User: The target is a LysR-family transcriptional regulator from Alphaproteobacteria, and the binder is a 71-residue minibinder.

Target sequence: MARLDSVDLRLLRVFVTVVEARGFSAAQTILNVNTSTISNQISALETRLGVKLCQRGRAGFKLTDDGATIFSETQKLFSAIDGFDMRASALRAKVRGTLNIGLLDNTISDKQARVEVLLHKFTQTMSDVQINLEVKSPNELLRDVVDGKLHAAIGSFPKILLGLNYTKLYEERHSFYCAACHPLFNLKETEITRTMIAKYRLVSRGYWGSRDAKHIRSERASATVNNMEAAARMILSGDYLGYLPEHYAQDWEKTKTIKKILPADLSFLAPFEIAYDPTKLVLPPVKLFTSLAASVLTREE

Starting binder: MIKLGSIEVNGDYATLKEISSDEDGKVKYFATYKIDGFNYTSIATFKKRDNDELELLNTDGEVQATFKLRR

Where does it sit?

Advisor: It lies against the target's K159–G163 loop, the strand around N165 and Y166, and the helix bearing R143. All structures and binding effects here are computed, with no experimental test.

User: Binder Q64, on strand 6, hydrogen-bonds to the backbone of target Y166. Does Q64L weaken or strengthen the grip?

Advisor: It is predicted to strengthen it. L64 packs against Y166, so nonpolar contact with the tyrosine seems worth more than the hydrogen bond. This mutant becomes the running best.

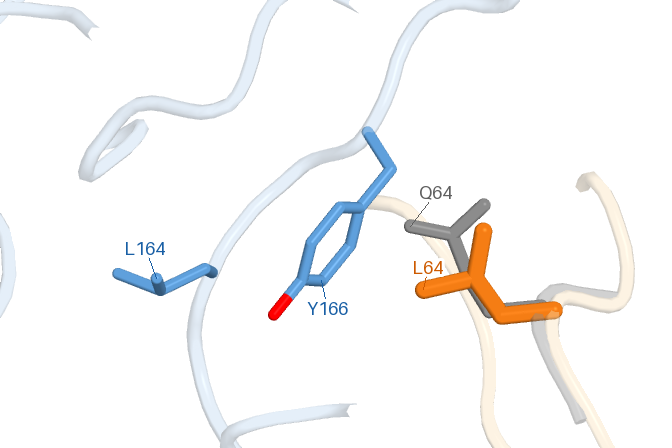
Q64L near target L164 and Y166, with the old side chain gray, the new one orange and target residues blue. Only one of the repeated predictions is pictured each time, with dashes for its possible hydrogen bonds; the text goes by what most predictions agree on, which may be fewer bonds.

User: Binder S42, on strand 4, now hydrogen-bonds to the backbone of target L162. Is S42G tolerated without loss of affinity?

Advisor: No, predicted affinity falls sharply, and the model finds no reliable binding arrangement. Glycine removes the hydroxyl and may also loosen the strand. S42 stays.

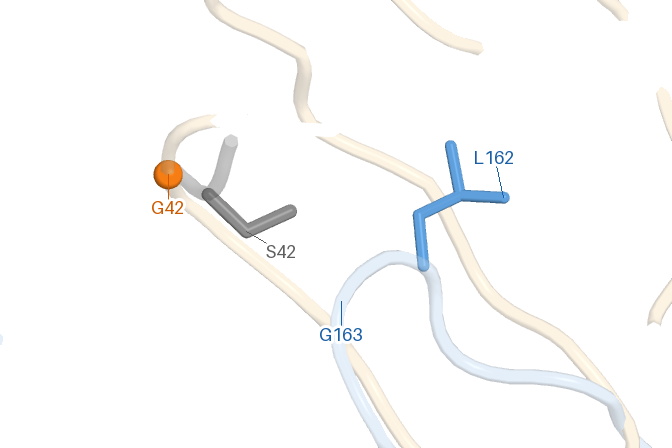
S42G beside target L162 and G163.

User: Binder I35, on strand 3, touches target R143 and L161, while D36, in the following loop, forms a salt bridge with R143. Would I35F/D36E leave binding unaffected?

Advisor: No, modeled binding rises. F35 keeps both contacts and adds target N139, L142 and K159, while E36 only grazes the target, without the salt bridge. The ring plausibly fills this patch better, but the two effects cannot be separated. Both mutations enter the running best.

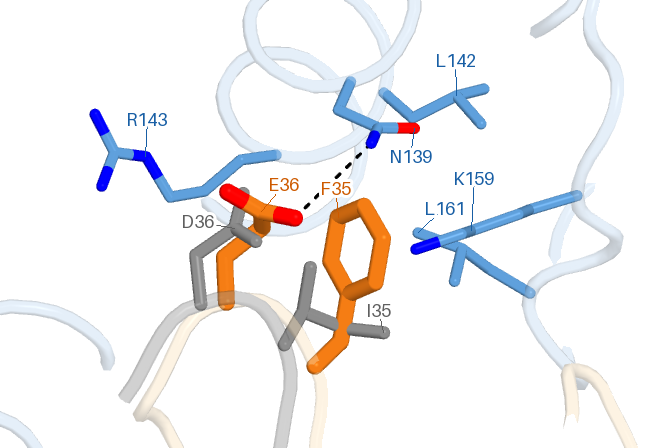
I35F/D36E with target N139, L142, R143, K159 and L161.

User: Binder A44, on strand 4, just brushes target L162 and G163. Does A44S tighten or loosen the hold?

Advisor: Neither, the predicted hold is essentially unchanged. S44 gains a hydrogen bond to the L162 backbone, but binder Y33 loses its own, which may cancel the benefit. A44 stays.

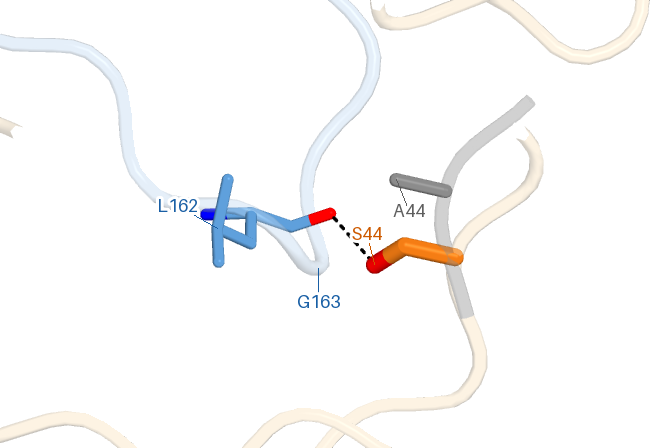
A44S beside target L162 and G163.

User: Binder S42 still bonds to the target's L162 backbone. Is S42G tolerated now that F35 and E36 are present?

Advisor: No, the predicted loss is again large, with no dependable docking. The added contacts apparently cannot replace what serine provides, so it stays.

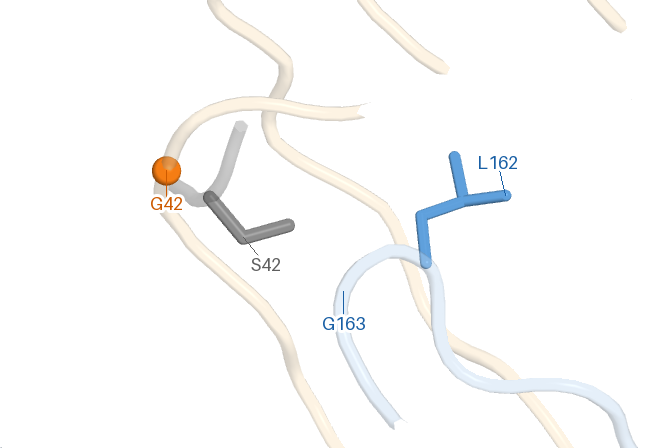
S42G in the F35/E36 binder, near target L162 and G163.

User: Binder F35 touches target N139, L142, R143, K159 and L161. Is it true that F35W would make no difference?

Advisor: No, binding is expected to drop. W35 keeps these contacts except K159, and binder A31 slips off target L162. The larger ring may shift how the binder sits. F35 is retained.

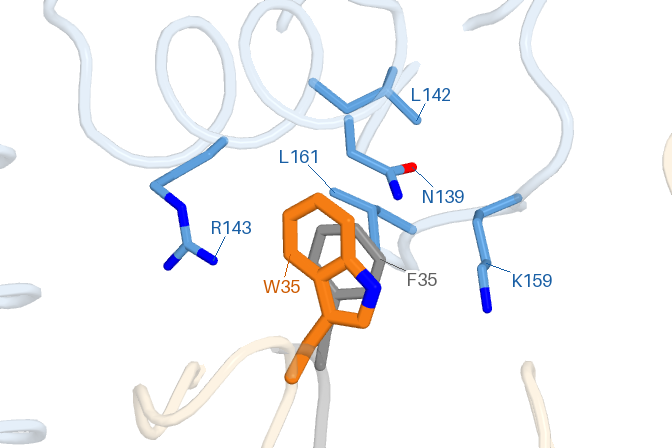
F35W among target N139, L142, R143, K159 and L161.

User: Does F35L, replacing that same ring between the target's helix and loop, weaken or strengthen binding?

Advisor: It weakens predicted binding. L35 reaches only target R143 and L161. With tryptophan apparently too bulky and leucine too small, phenylalanine seems the closest fit and stays.

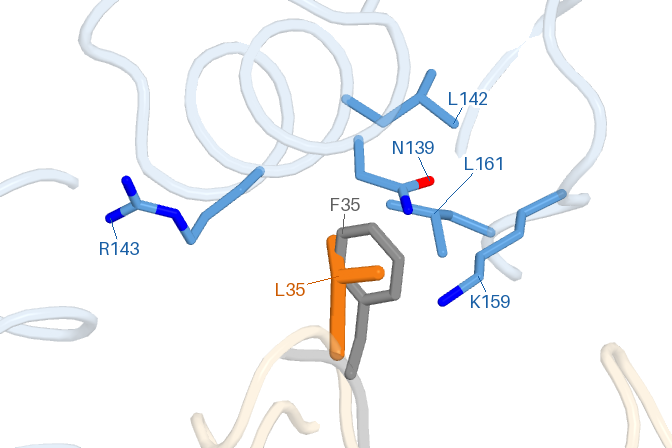
F35L among target N139, L142, R143, K159 and L161.

User: Binder F46, on strand 4, makes only glancing contact with target L162. Can the binder take F46Y without losing affinity?

Advisor: No, computed affinity drops steeply, and the binder's placement becomes uncertain. So faint a contact does not explain this; perhaps the added hydroxyl disturbs tight nonpolar packing. F46 stays.

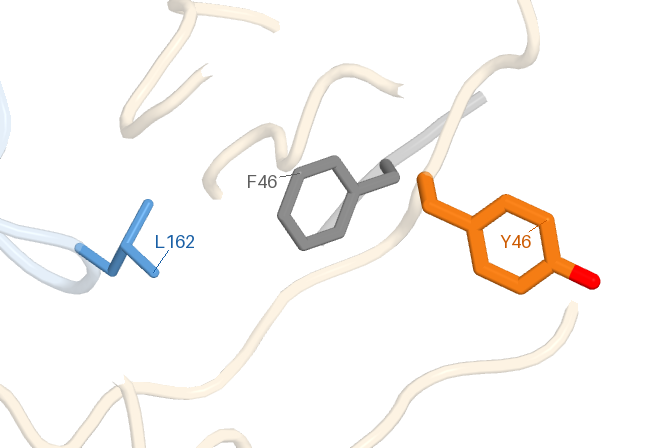
F46Y near target L162.

User: Binder A31, on strand 3, rests against target L162. Would A31E leave binding as it is?

Advisor: No, modeled binding is far weaker, with no convincing complex. A longer, charged side chain probably crowds the leucine and is costly to bury there. Alanine is kept.

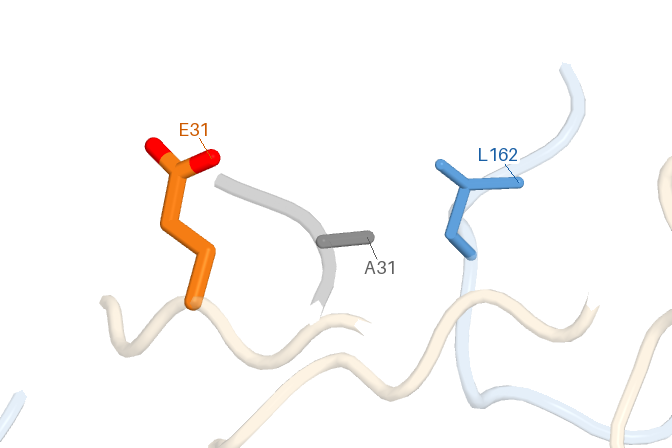
A31E near target L162.

User: Back at binder A44, which skims target L162 and G163, does A44L weaken or strengthen the grip?

Advisor: The predicted grip weakens. L44 does pack against L162, but binder A31 and L56 lose contact with it, and S42 loses its hydrogen bond. There seems to be room for alanine or serine, while leucine displaces useful neighbors. A44 remains.

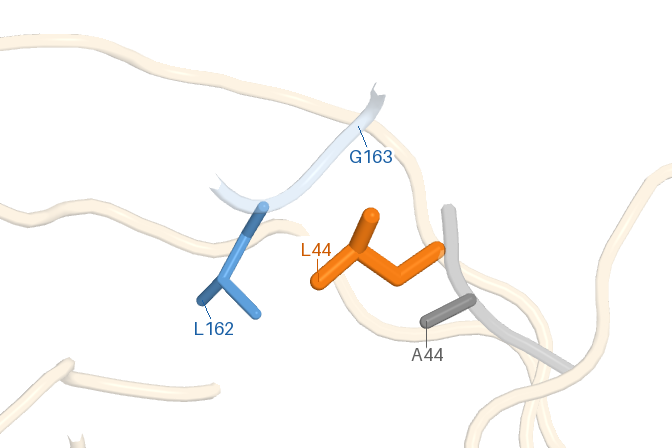
A44L beside target L162 and G163.

User: Is F46L tolerated, given how lightly binder F46 touches target L162?

Advisor: No, predicted affinity falls heavily, and no trustworthy binding mode emerges. Since both tyrosine and leucine fare badly, the exact shape of phenylalanine may support the binder's fold or its surface around L162. It stays.

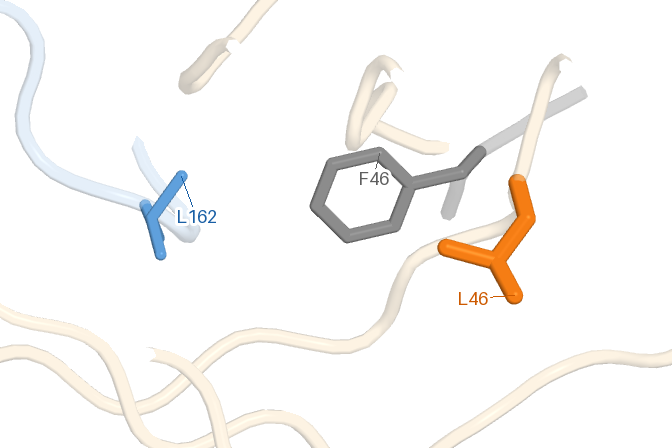
F46L near target L162.

User: Binder A14, on strand 2, is also at the fringe of target L162. Is it true that A14I would leave binding unaffected?

Advisor: Yes, essentially unaffected in the prediction. I14 packs against L162, and binder N58 gains contacts with target N165 and Y166. The contacts do not explain the lack of benefit. The running best keeps A14.

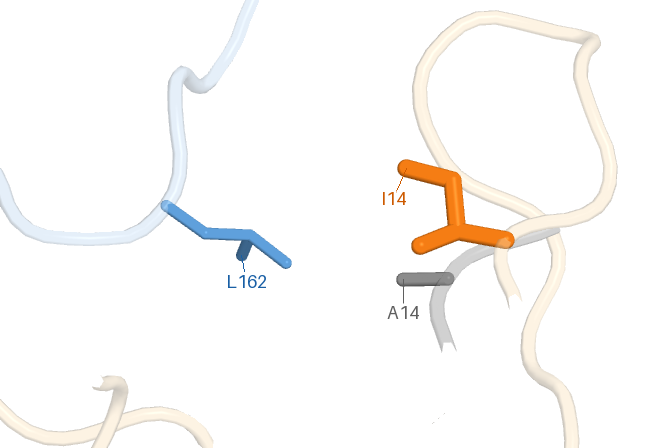
A14I near target L162.

User: Binder F38, on strand 4, lies against target L63, F71 and R143. Does F38I loosen or tighten the hold?

Advisor: It tightens the computed hold. I38 touches target A68 and R143, binder E36 forms a salt bridge with R143, and S42 moves its hydrogen bond to target G163. The smaller side chain may let the binder settle better, and its beta branching suits a strand. This is the new running best.

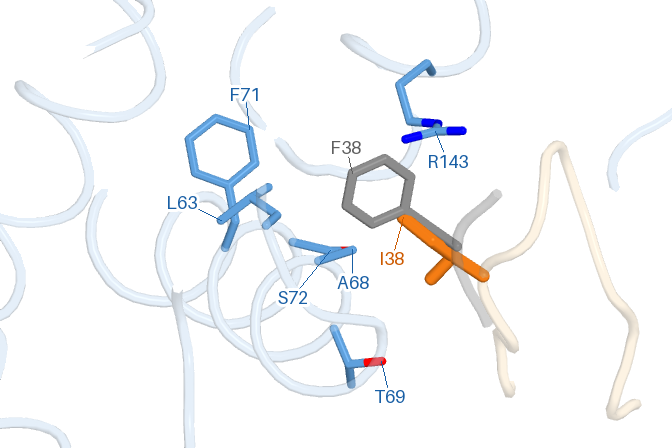
F38I with target L63, A68, F71 and R143.

User: Binder I43, on the same strand, hardly reaches target L162 and G163. Is I43L tolerated without loss of affinity?

Advisor: Yes, with predicted affinity about the same. L43 only brushes G163, so a similar nonpolar side chain probably changes little. I43 is retained.

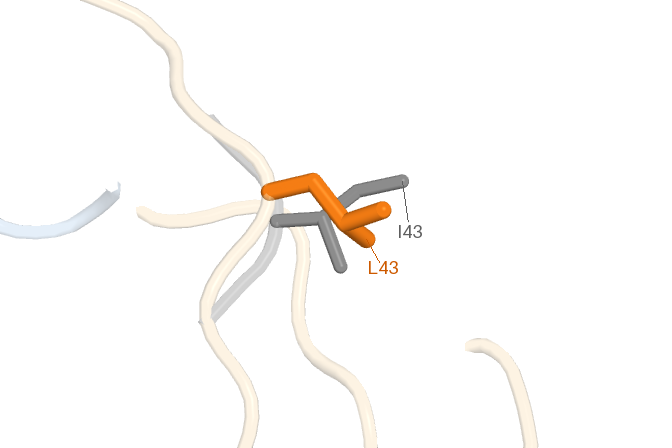
Close-up of I43L, with no target residue near enough to be drawn.

User: Binder K48, further along strand 4, has no lasting contact with the target. Would K48L leave binding unchanged?

Advisor: No, binding is predicted to rise. L48 makes no steady contact either, but binder S42 returns its hydrogen bond to target L162, and binder N58 packs against target N165. Similar shifts accompany I43L without a gain, so the cause is unclear, perhaps an effect on the binder's fold. K48L joins the running best.

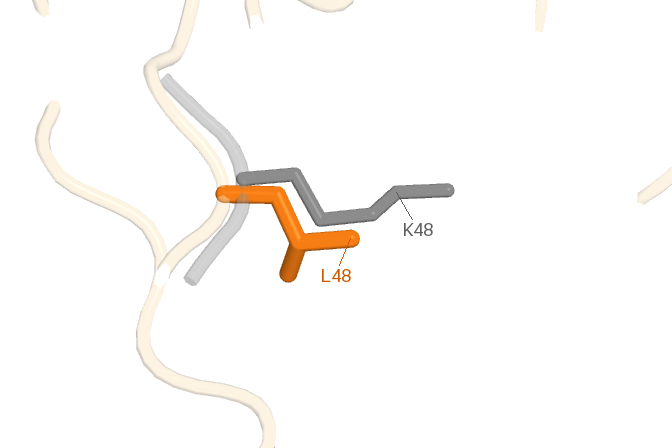
Close-up of K48L, with no target residue near enough to be drawn.

User: Binder K26, on strand 3, makes no steady target contact, and A44 lightly touches target L162 and G163. Does K26R/A44S weaken or strengthen the grip?

Advisor: The modeled grip weakens. R26 also has no steady contact, while S44 hydrogen-bonds to the G163 backbone, which does not explain the loss. A44S alone is neutral in an earlier binder, but that is not enough to blame K26R. Neither is kept.

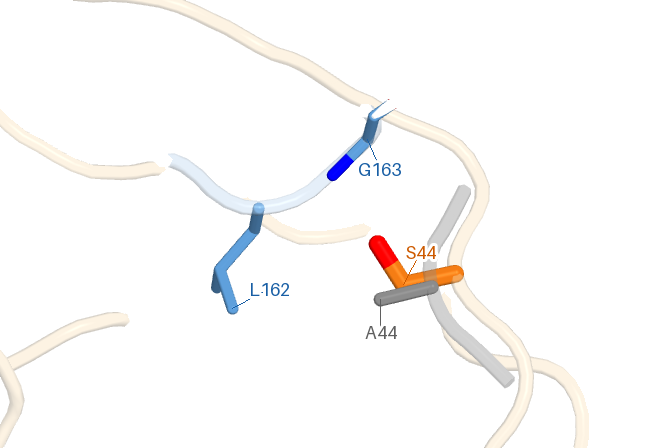
The A44S mutation of K26R/A44S, beside target L162 and G163.

User: Which design is best overall?

Advisor: The one carrying I35F/D36E/F38I/K48L/Q64L. It is predicted to bind far better than the starting binder, with a confidently modeled interface.

Final binder: MIKLGSIEVNGDYATLKEISSDEDGKVKYFATYKFEGINYTSIATFKLRDNDELELLNTDGEVLATFKLRR

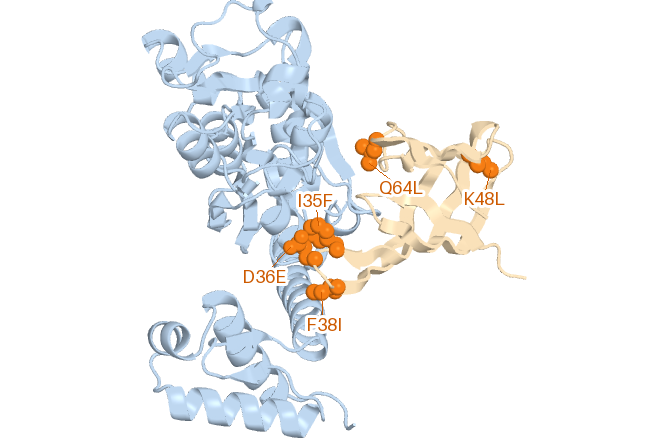
The final complex, with the target pale blue, the binder pale orange and side chains that differ from the start as orange spheres.

User: What does this target want from a binder?

Advisor: The predictions favor a close fit around target L162. Binder A31, Y33 and L56 pack against its side chain, while Y33 and S42 hydrogen-bond to its backbone. Keep position 31 small and uncharged, serine at 42, a small residue at 44, and phenylalanine at 46 despite its slight contact.

Toward the target's helix, they favor phenylalanine at binder position 35, spanning target N139, L142, R143, K159 and L161, and isoleucine at 38, against R143. Leucine is preferred at 64, against target Y166, and at 48, away from the interface. Binder N10 also holds target K159 and I160, Y40 hydrogen-bonds to target R143 and D147, and N58 and T59 meet target N165, though no mutant probes these positions.

The predictions argue against glycine at binder position 42, glutamate at 31, tyrosine or leucine at 46, tryptophan or leucine at 35, and leucine at 44. Adding contact with target L162 brings no predicted gain in itself, and can cost more than it adds when it displaces the residues already there.